User: My starting design is a 78-residue minibinder against a PadR family transcriptional regulator from Micromonosporaceae. How does it sit?

Target: MVLDDVLLALLGGRDSSAWELRQRHDEIFGSARRMDIVRVMAAVTRLERSGFLRVDAAVPARMASGNRRTCSLTAAGRQRQRAWLCDLTPEVSIEDVYVRGMLAVEAADEATFDTFVRNGLAVTRARMLALGDDAAGAAAVTRAKAAFERETVRALAMWLHQLPDHRYPRSAAG

Starting binder: MTERDVRDHTALAQREFRAAGVDLNSYPDIVGDGLLKFLNYAAGIPPEVLNTPEFLRDAREVARFFAREILKATAAAQ

Backbone model:
């Protein structure tokens, strides 16, 4: 299910074949193992059945023309993509914010990207507030865990503040 | 894709369909739909990749995926 939203997010930036979607996913999220093409194919099939993307029709004569077949978002797919990138509740994990942030840089329109950054920063502020009440009587492990989480939330906030500079490099510097 | 590429990849998919237990002559609309979806996947592949051994390995896996989808659809139609 998370894969489905990742693929829709990528399609928000440009139309892509299933093979290109796997390549784009791996370029962003890289790992020792490449994403299984069957998982991508299953997700594309599921999303097409549910009406979120359209795969250009392939017939033998048209394929002989040399045009590549691509997936594209439907109106419902575009709406789902924008909503998913920006639906950052307090329960969303730090890792989920990172994943959506990478996809927002790569593939979101400007309005959606700006909304994502704003909502992401709001989440970090809410989490810092929740962590601000250290339990002075808590076990050492509990204090250490809270301290680690606090630093992680700070790093995420710093990254989110810098994300527009990565998305929109200053043209005067070259 | 060339006409030859379409023929070669159709043959590849049909071999995998038969190996998975698909009767190519039963439910020709369901089987035909699965084949077209496979060929749509193949049409999205850059020409320089389409016939490489690495891609053909992936293509057999994708064909097997569509064979399972055909088997599910034919079972539901009975």
């Amino acid at each position: 299910m998370v894969l489905d939203d990742v693929l829709l997010a990528l399609l928000g930036g440009r139309d892509s074949s299933a093979w290109e979607l796997r390549q784009r996913h791996d370029e962003i999220f890289g790992s020792a193992r490449r994403m299984d093409i069957v998982r991508v194919m299953a997700a594309v099939t599921r999303l097409e059945r549910s009406g979120f993307l359209r795969v250009d029709a392939a017939v033998p004569a048209r394929m002989a023309s040399g045009n590549r077949r691509t997936c594209s978002l439907t109106a419902a797919g575009r709406q789902r993509q924008r909503a998913w990138l920006c639906d950052l509740t307090p329960e969303v994990s730090i890792e989920d914010v990172y994943v959506r942030g990478m996809l927002a840089v790569e593939a979101a329109d400007e309005a959606t990207f700006d909304t994502f950054v704003r909502n992401g920063l709001a989440v970090t502020r809410a989490r810092m507030l929740a962590l601000g009440d250290d339990a002075a009587g808590a076990a050492a492990v509990t204090r250490a865990k809270a301290a680690f989480e606090r630093e992680t939330v700070r790093a995420l906030a710093m990254w989110l503040h810098q994300l527009p500079d990565h998305r929109y490099p200053r043209s005067a510097a070259g | 894709m060339t006409e030859r590429d379409v023929r070669d990849h159709t043959a590849l998919a049909q071999r995998e369909f038969r190996a998975a237990g698909v009767d190519l002559n039963s439910y020709p609309d369901i089987v035909g739909d699965g084949l077209l979806k496979f060929l749509n996947y193949a049409a999205g592949i850059p020409p320089e990749v389409l016939n490489t051994p690495e891609f053909l390995r992936d293509a057999r896996e994708v064909a097997r995926f569509f064979a399972r989808e055909i088997l599910k659809a034919t079972a539901a139609a009975q």

Reply: It has no reliably predicted placement on the target. All structures and binding outcomes here are computed, not measured. Each variant is compared with the parent sequence, meaning the best design so far.

User: Can L36Q, in binder helix 2, out-bind the parent sequence?

Reply: No, it is predicted to fall short. Neither version settles on the target, so contacts cannot explain why.

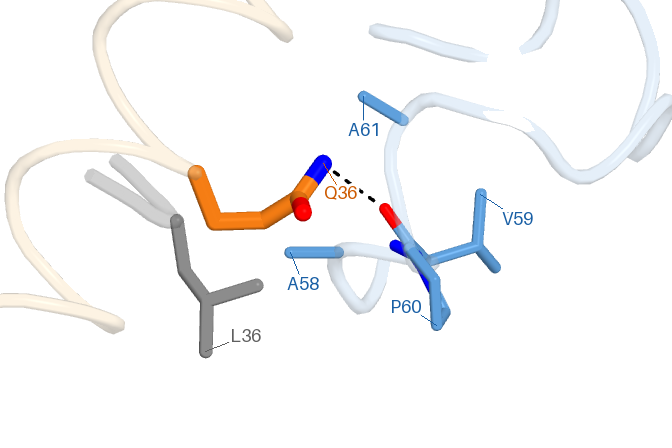
L36Q is shown with target A58, V59, P60 and A61, the old side chain gray, the new one orange and target residues blue. These views use one predicted model apiece and draw its polar contacts as dashes; some don't hold up in repeat predictions, and the text doesn't count them.

User: Does V6Q/E61R, in helices 1 and 3 of the still unplaced binder, bind less well?

Reply: No, it is predicted to bind far better and becomes the parent sequence. Binder R61 forms a salt bridge with target D36 and rests against V38, while binder Q6 makes no lasting contact. Replacing a negative charge with a positive one beside aspartate probably helps, though neither mutation is tested alone.

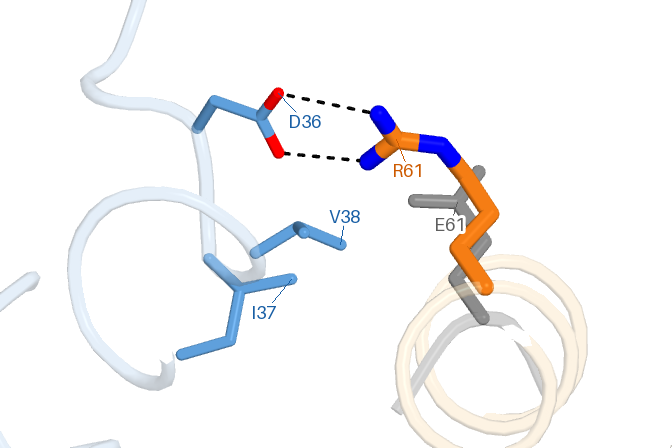
E61R is shown with target D36, I37 and V38.

User: Binder loop residue P46 rests against target W19. Is P46D a stronger binder or a weaker one?

Reply: A weaker one, by prediction. The contact disappears, plausibly because charged aspartate suits a tryptophan ring less well than nonpolar proline does.

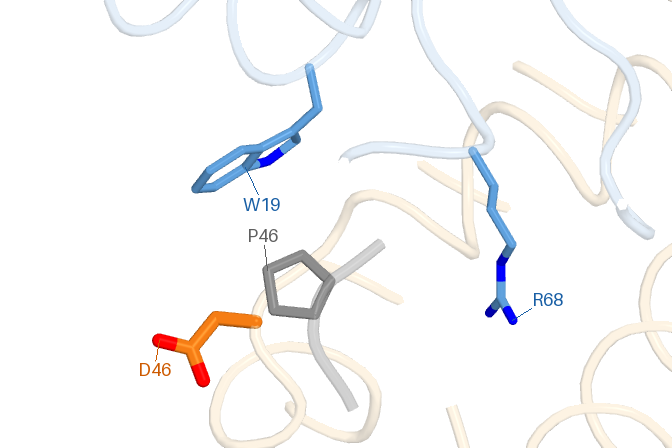
P46D is shown with target W19 and R68.

User: In binder helix 3, D58 pairs with target R22 and touches I37, V62 meets target I37 and M41, and F65 covers target V38, M41, A42 and T45. Would D58E/V62Y/F65W bind weaker or stronger?

Reply: Much weaker, the prediction suggests, with no clear placement left. Enlarging three interface side chains together may overcrowd this face of the helix.

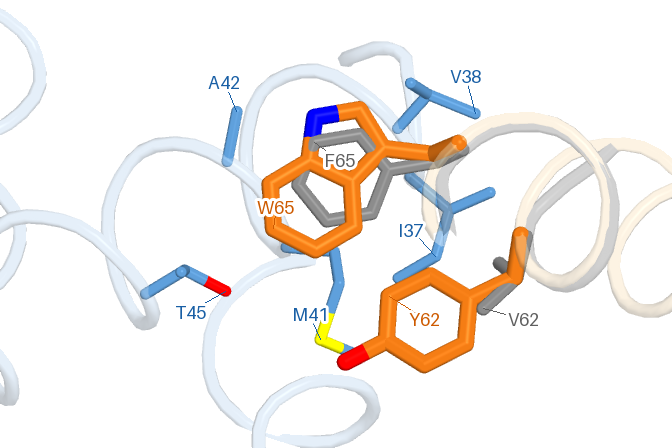
F65W and V62Y are overlaid on the parent's pose with target I37, V38, M41, A42 and T45.

User: Binder G44, ending helix 2, grazes target S17, R68 and R69, while binder P46 meets target W19. So if I introduce G44K/P46E, does binding go down?

Reply: Yes, predicted binding drops sharply, and the pose becomes uncertain. Lysine may not fit where glycine does, and glutamate probably suits the tryptophan poorly.

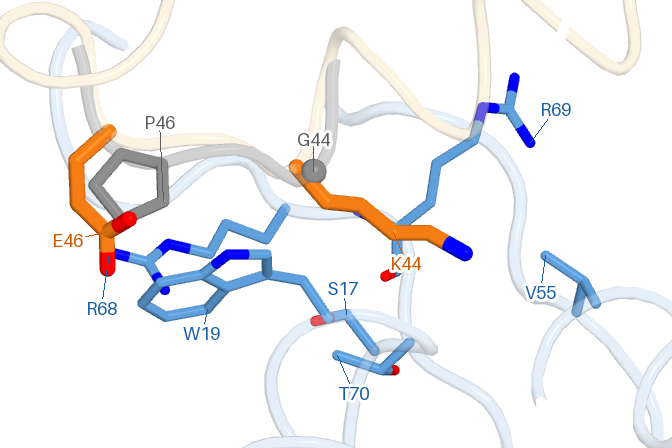
G44K/P46E is overlaid on the parent's pose with target S17, W19, R68 and R69.

User: Binder loop residue I45 touches target W19, and binder D58 and R61 pair with target R22 and D36. How does I45P/D58L/R61Q affect recognition?

Reply: Predicted recognition suffers. Binder P45 keeps the tryptophan contact and F55 joins it, but L58 only brushes target R22 and I37, and Q61 only brushes target I37 and V38. Losing both salt bridges is a likely cause.

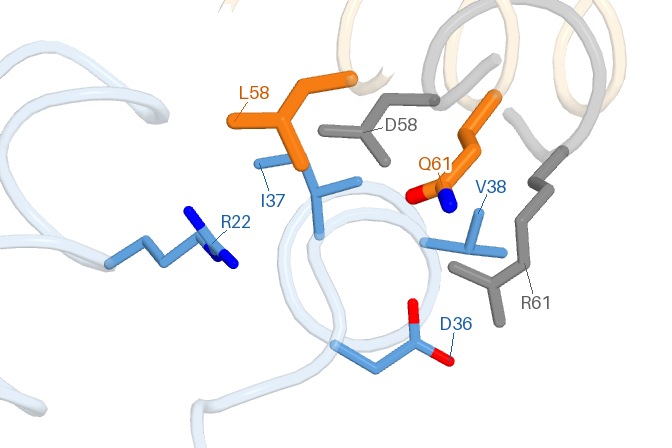
D58L and R61Q are shown with target R22, D36, I37 and V38.

User: In helix 3, binder R68 grazes target V38, and binder E69 forms a salt bridge with target R49. Can R68N/E69K out-bind the parent sequence?

Reply: No, it falls far short in the prediction and has no dependable pose. Lysine may repel target R49, although the two mutations' effects cannot be separated.

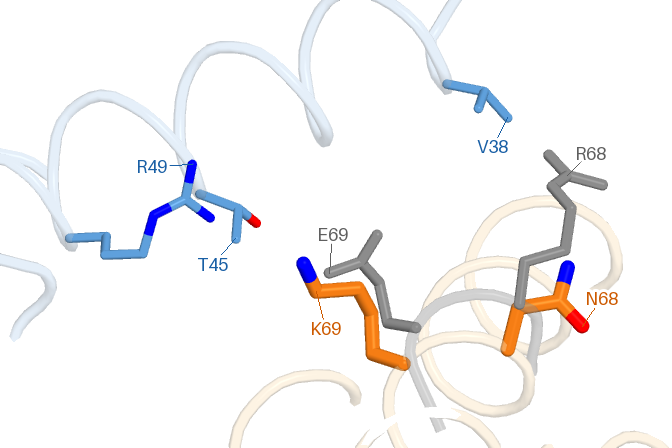
R68N/E69K is shown with target V38, T45 and R49.

User: Binder N40, in helix 2, lies against target R69. Does N40D bind less well?

Reply: Yes, less well, as modelled. Aspartate might seem a natural partner for arginine, yet it hardly reaches target R69. The neutral amide may simply fit this spot better.

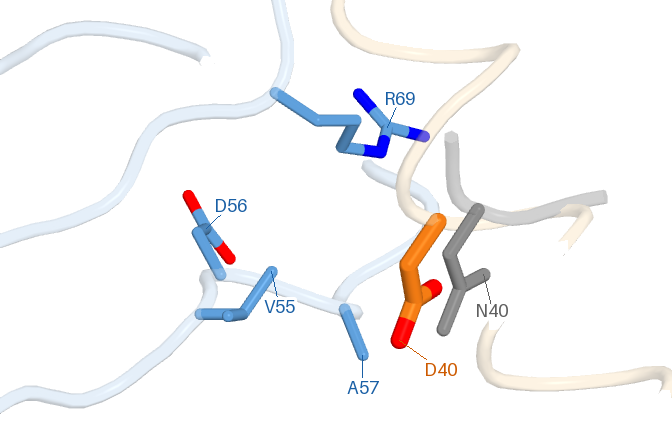
N40D is shown with target V55, D56, A57 and R69.

User: Binder Y41, also in helix 2, contacts target I37. Is Y41S a stronger binder or a weaker one?

Reply: Neither; predicted binding is equivalent, so the parent sequence stays. The binder shifts, with S41 hydrogen bonding to target S17, A18 and W19, largely through backbone atoms, and touching M41. Binder K37 pairs with target E48, binder A43 hydrogen bonds to target S17, and binder F55 replaces P46 against target W19. These gains may offset the lost ring.

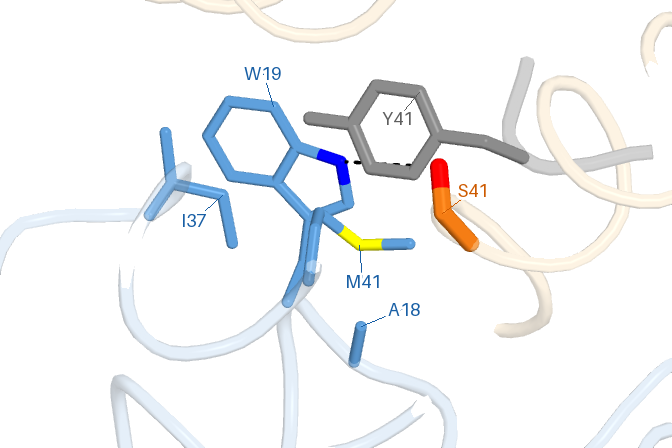
Y41S is shown with target A18, W19, I37 and M41.

User: Binder Y41 meets target I37, nearby binder A43 has no regular partner, and binder R68 grazes target V38. Would Y41Q/A43L/R68K bind weaker or stronger?

Reply: Weaker is the prediction. In a shifted pose, binder Q41 meets target A18 and M41, L43 meets target A64 and R68, and K68 holds no contact. Binder N40 reaches target A58, and binder F55 again replaces P46 against target W19. These contacts do not readily explain the decline.

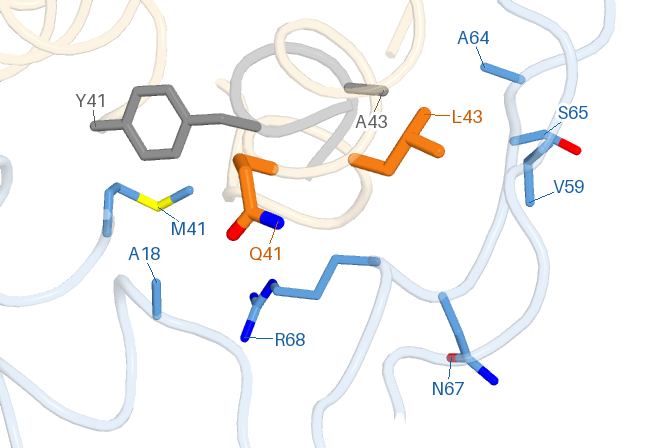
Y41Q and A43L are shown with target A18, M41, A64 and R68.

User: Binder L36 in helix 2, and R57 and T74 in helix 3, have no lasting target contacts. If I introduce L36Q/R57E/T74V, does binding go down?

Reply: No, predicted binding goes up, and this becomes the parent sequence. The new residues also make no stable contact, so the effect may be indirect, perhaps through a more negative binder facing an arginine-rich site. L36Q alone hurts the starting design, so either its effect depends on context or its companions outweigh it.

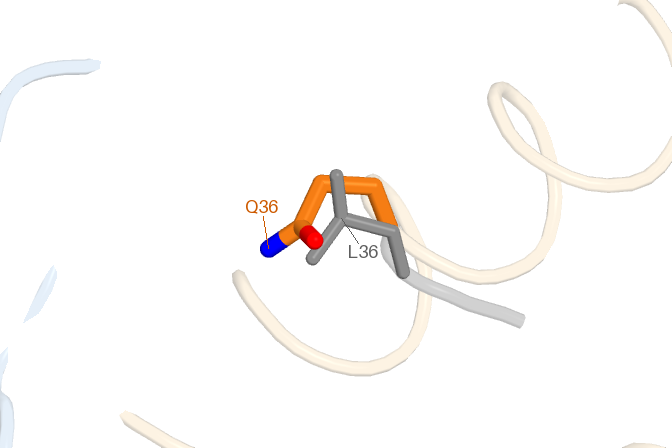
L36Q is shown with no target residue close enough to draw.

User: Binder F55, in helix 3, only skims target W19. Could you help me understand how F55N affects recognition?

Reply: Predicted recognition improves greatly, and F55N joins the parent sequence. N55 still only skims the tryptophan, but neighbouring binder E54 gains a salt bridge with target R34. Removing the bulky ring may let this end of the helix settle better.

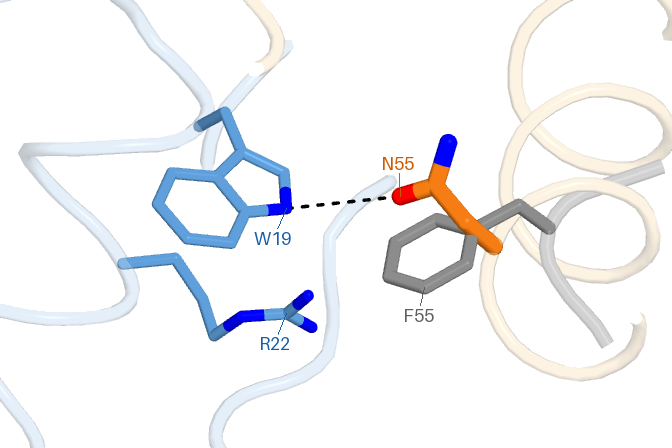
F55N is shown with target W19 and R22.

User: Binder D58 pairs with target R22 and touches I37. Can D58E alone out-bind the parent sequence?

Reply: No, the prediction is a tie, so D58 stays. Glutamate keeps both contacts, suggesting that charge matters more here than length.

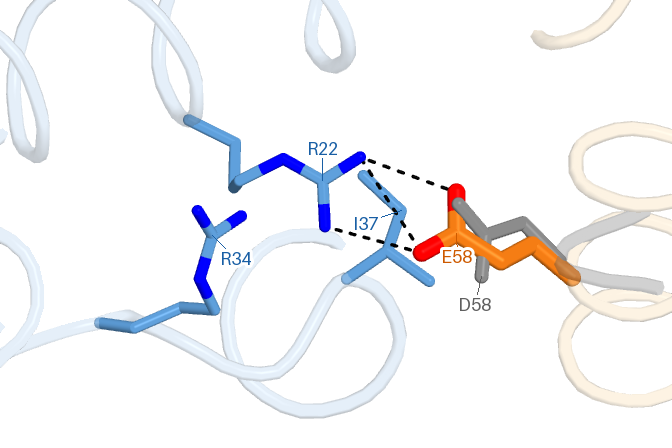
D58E is shown with target R22, R34 and I37.

User: The binder's terminal M1 grazes target A61, its F65 covers target V38, M41, A42 and T45, and its E69 pairs with target R49. Does M1F/F65W/E69Q bind less well?

Reply: No, about as well, as computed, and the parent sequence stays. Binder F1 still grazes target A61, W65 keeps its partners except target M41, Q69 loses the salt bridge, and N40 gains target V55. In this combination, tryptophan appears tolerable and that bridge dispensable.

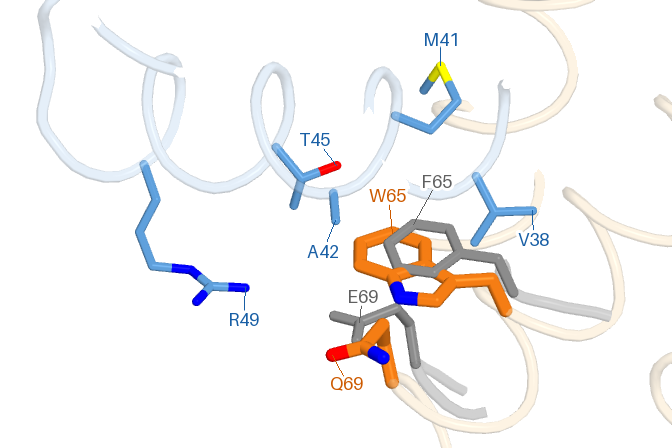
F65W and E69Q are shown with target V38, M41, A42, T45 and R49.

User: Binder Y41 now lies against target I37 and M41, adjoining the patch under binder F65. Is Y41D/F65A a stronger binder or a weaker one?

Reply: A far weaker one in the prediction, with no settled pose. Removing both rings probably uncovers the nonpolar patch. Serine's earlier tie at position 41 points toward F65A, but aspartate's charge could also hurt.

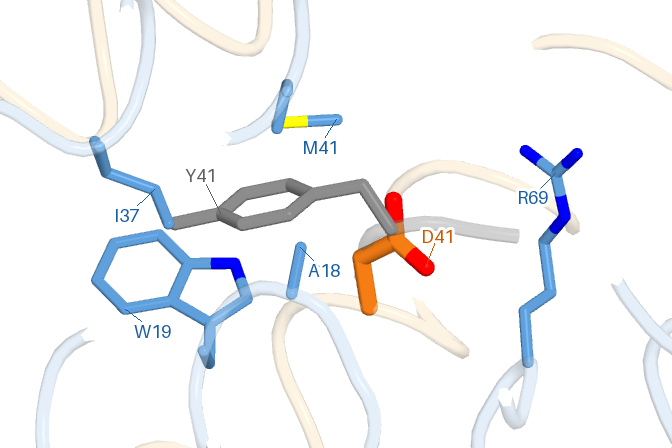
Y41D is shown with target A18, W19, I37 and M41.

User: Binder I45 meets target W19, binder F65 covers the nonpolar patch, and binder E69 pairs with target R49. Would I45W/F65K/E69R bind weaker or stronger?

Reply: It is expected to bind much more weakly, and its placement is unresolved. Likely causes include a charge on the nonpolar patch and an arginine facing target R49; tryptophan may also crowd the loop.

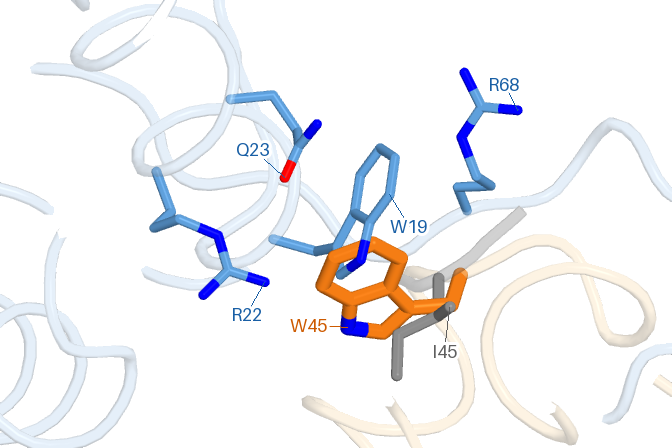
I45W is overlaid on the parent's pose with target W19, R22, Q23 and R68.

User: Binder Q36 has no regular partner, N40 hydrogen bonds to target R69, and binder loop residue V49 touches target W19. If I introduce Q36Y/N40H/V49T, does binding go down?

Reply: No, predicted binding holds steady, and the parent sequence stays. Binder Y36 reaches target A57, while H40 contacts target V55, R69 and T70 and hydrogen bonds to the backbone of D56 and T70. Binder T49 only brushes target W19, which binder Y41 now meets. The gains and losses may cancel.

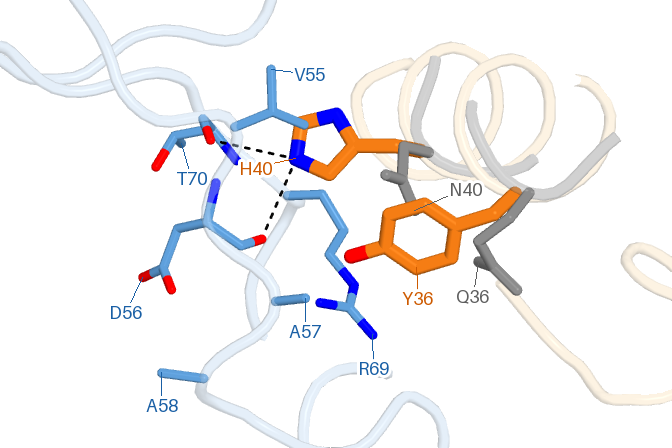
N40H and Q36Y are shown with target V55, D56, A57, R69 and T70.

User: Which design is best overall?

Reply: The one carrying V6Q/L36Q/F55N/R57E/E61R/T74V, which has a confidently modelled interface and far better predicted binding than the start.

Final binder: MTERDQRDHTALAQREFRAAGVDLNSYPDIVGDGLQKFLNYAAGIPPEVLNTPENLEDARRVARFFAREILKAVAAAQ

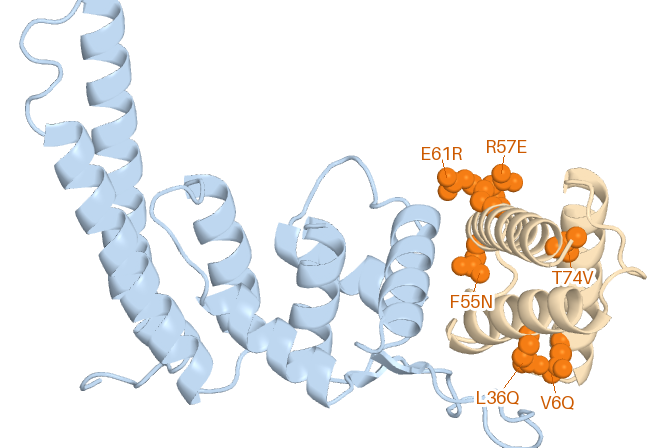
The final complex is shown with the target pale blue, the binder pale orange and side chains that differ from the start as orange spheres.

User: What does this target want from a binder?

Reply: The predictions favor a nonpolar centre bordered by matched charges. Binder Y41, V62, F65 and F66 cover the patch formed by target I37, V38, M41, A42 and T45. An aromatic ring seems preferred at 65, whereas 41 can accept serine with a shifted pose.

Around that centre, they favor acidic binder residues at 54 and 58, facing target R34 and R22, and arginine at 61, facing target D36. Binder position 69, opposite target R49, can be acidic or neutral, and asparagine is much preferred to phenylalanine at 55. The binder's nonpolar I45, P46 and V49 gather around target W19, while its G44 and N40 hydrogen bond to target S17 and R69.

The predictions disfavor aspartate at binder position 40 or 46. With less certainty, since the evidence comes from combined mutations, they also argue against lysine at 44, positive charge at 69, a small or charged residue at 65, losing the bridges at both 58 and 61, and enlarging several central side chains at once.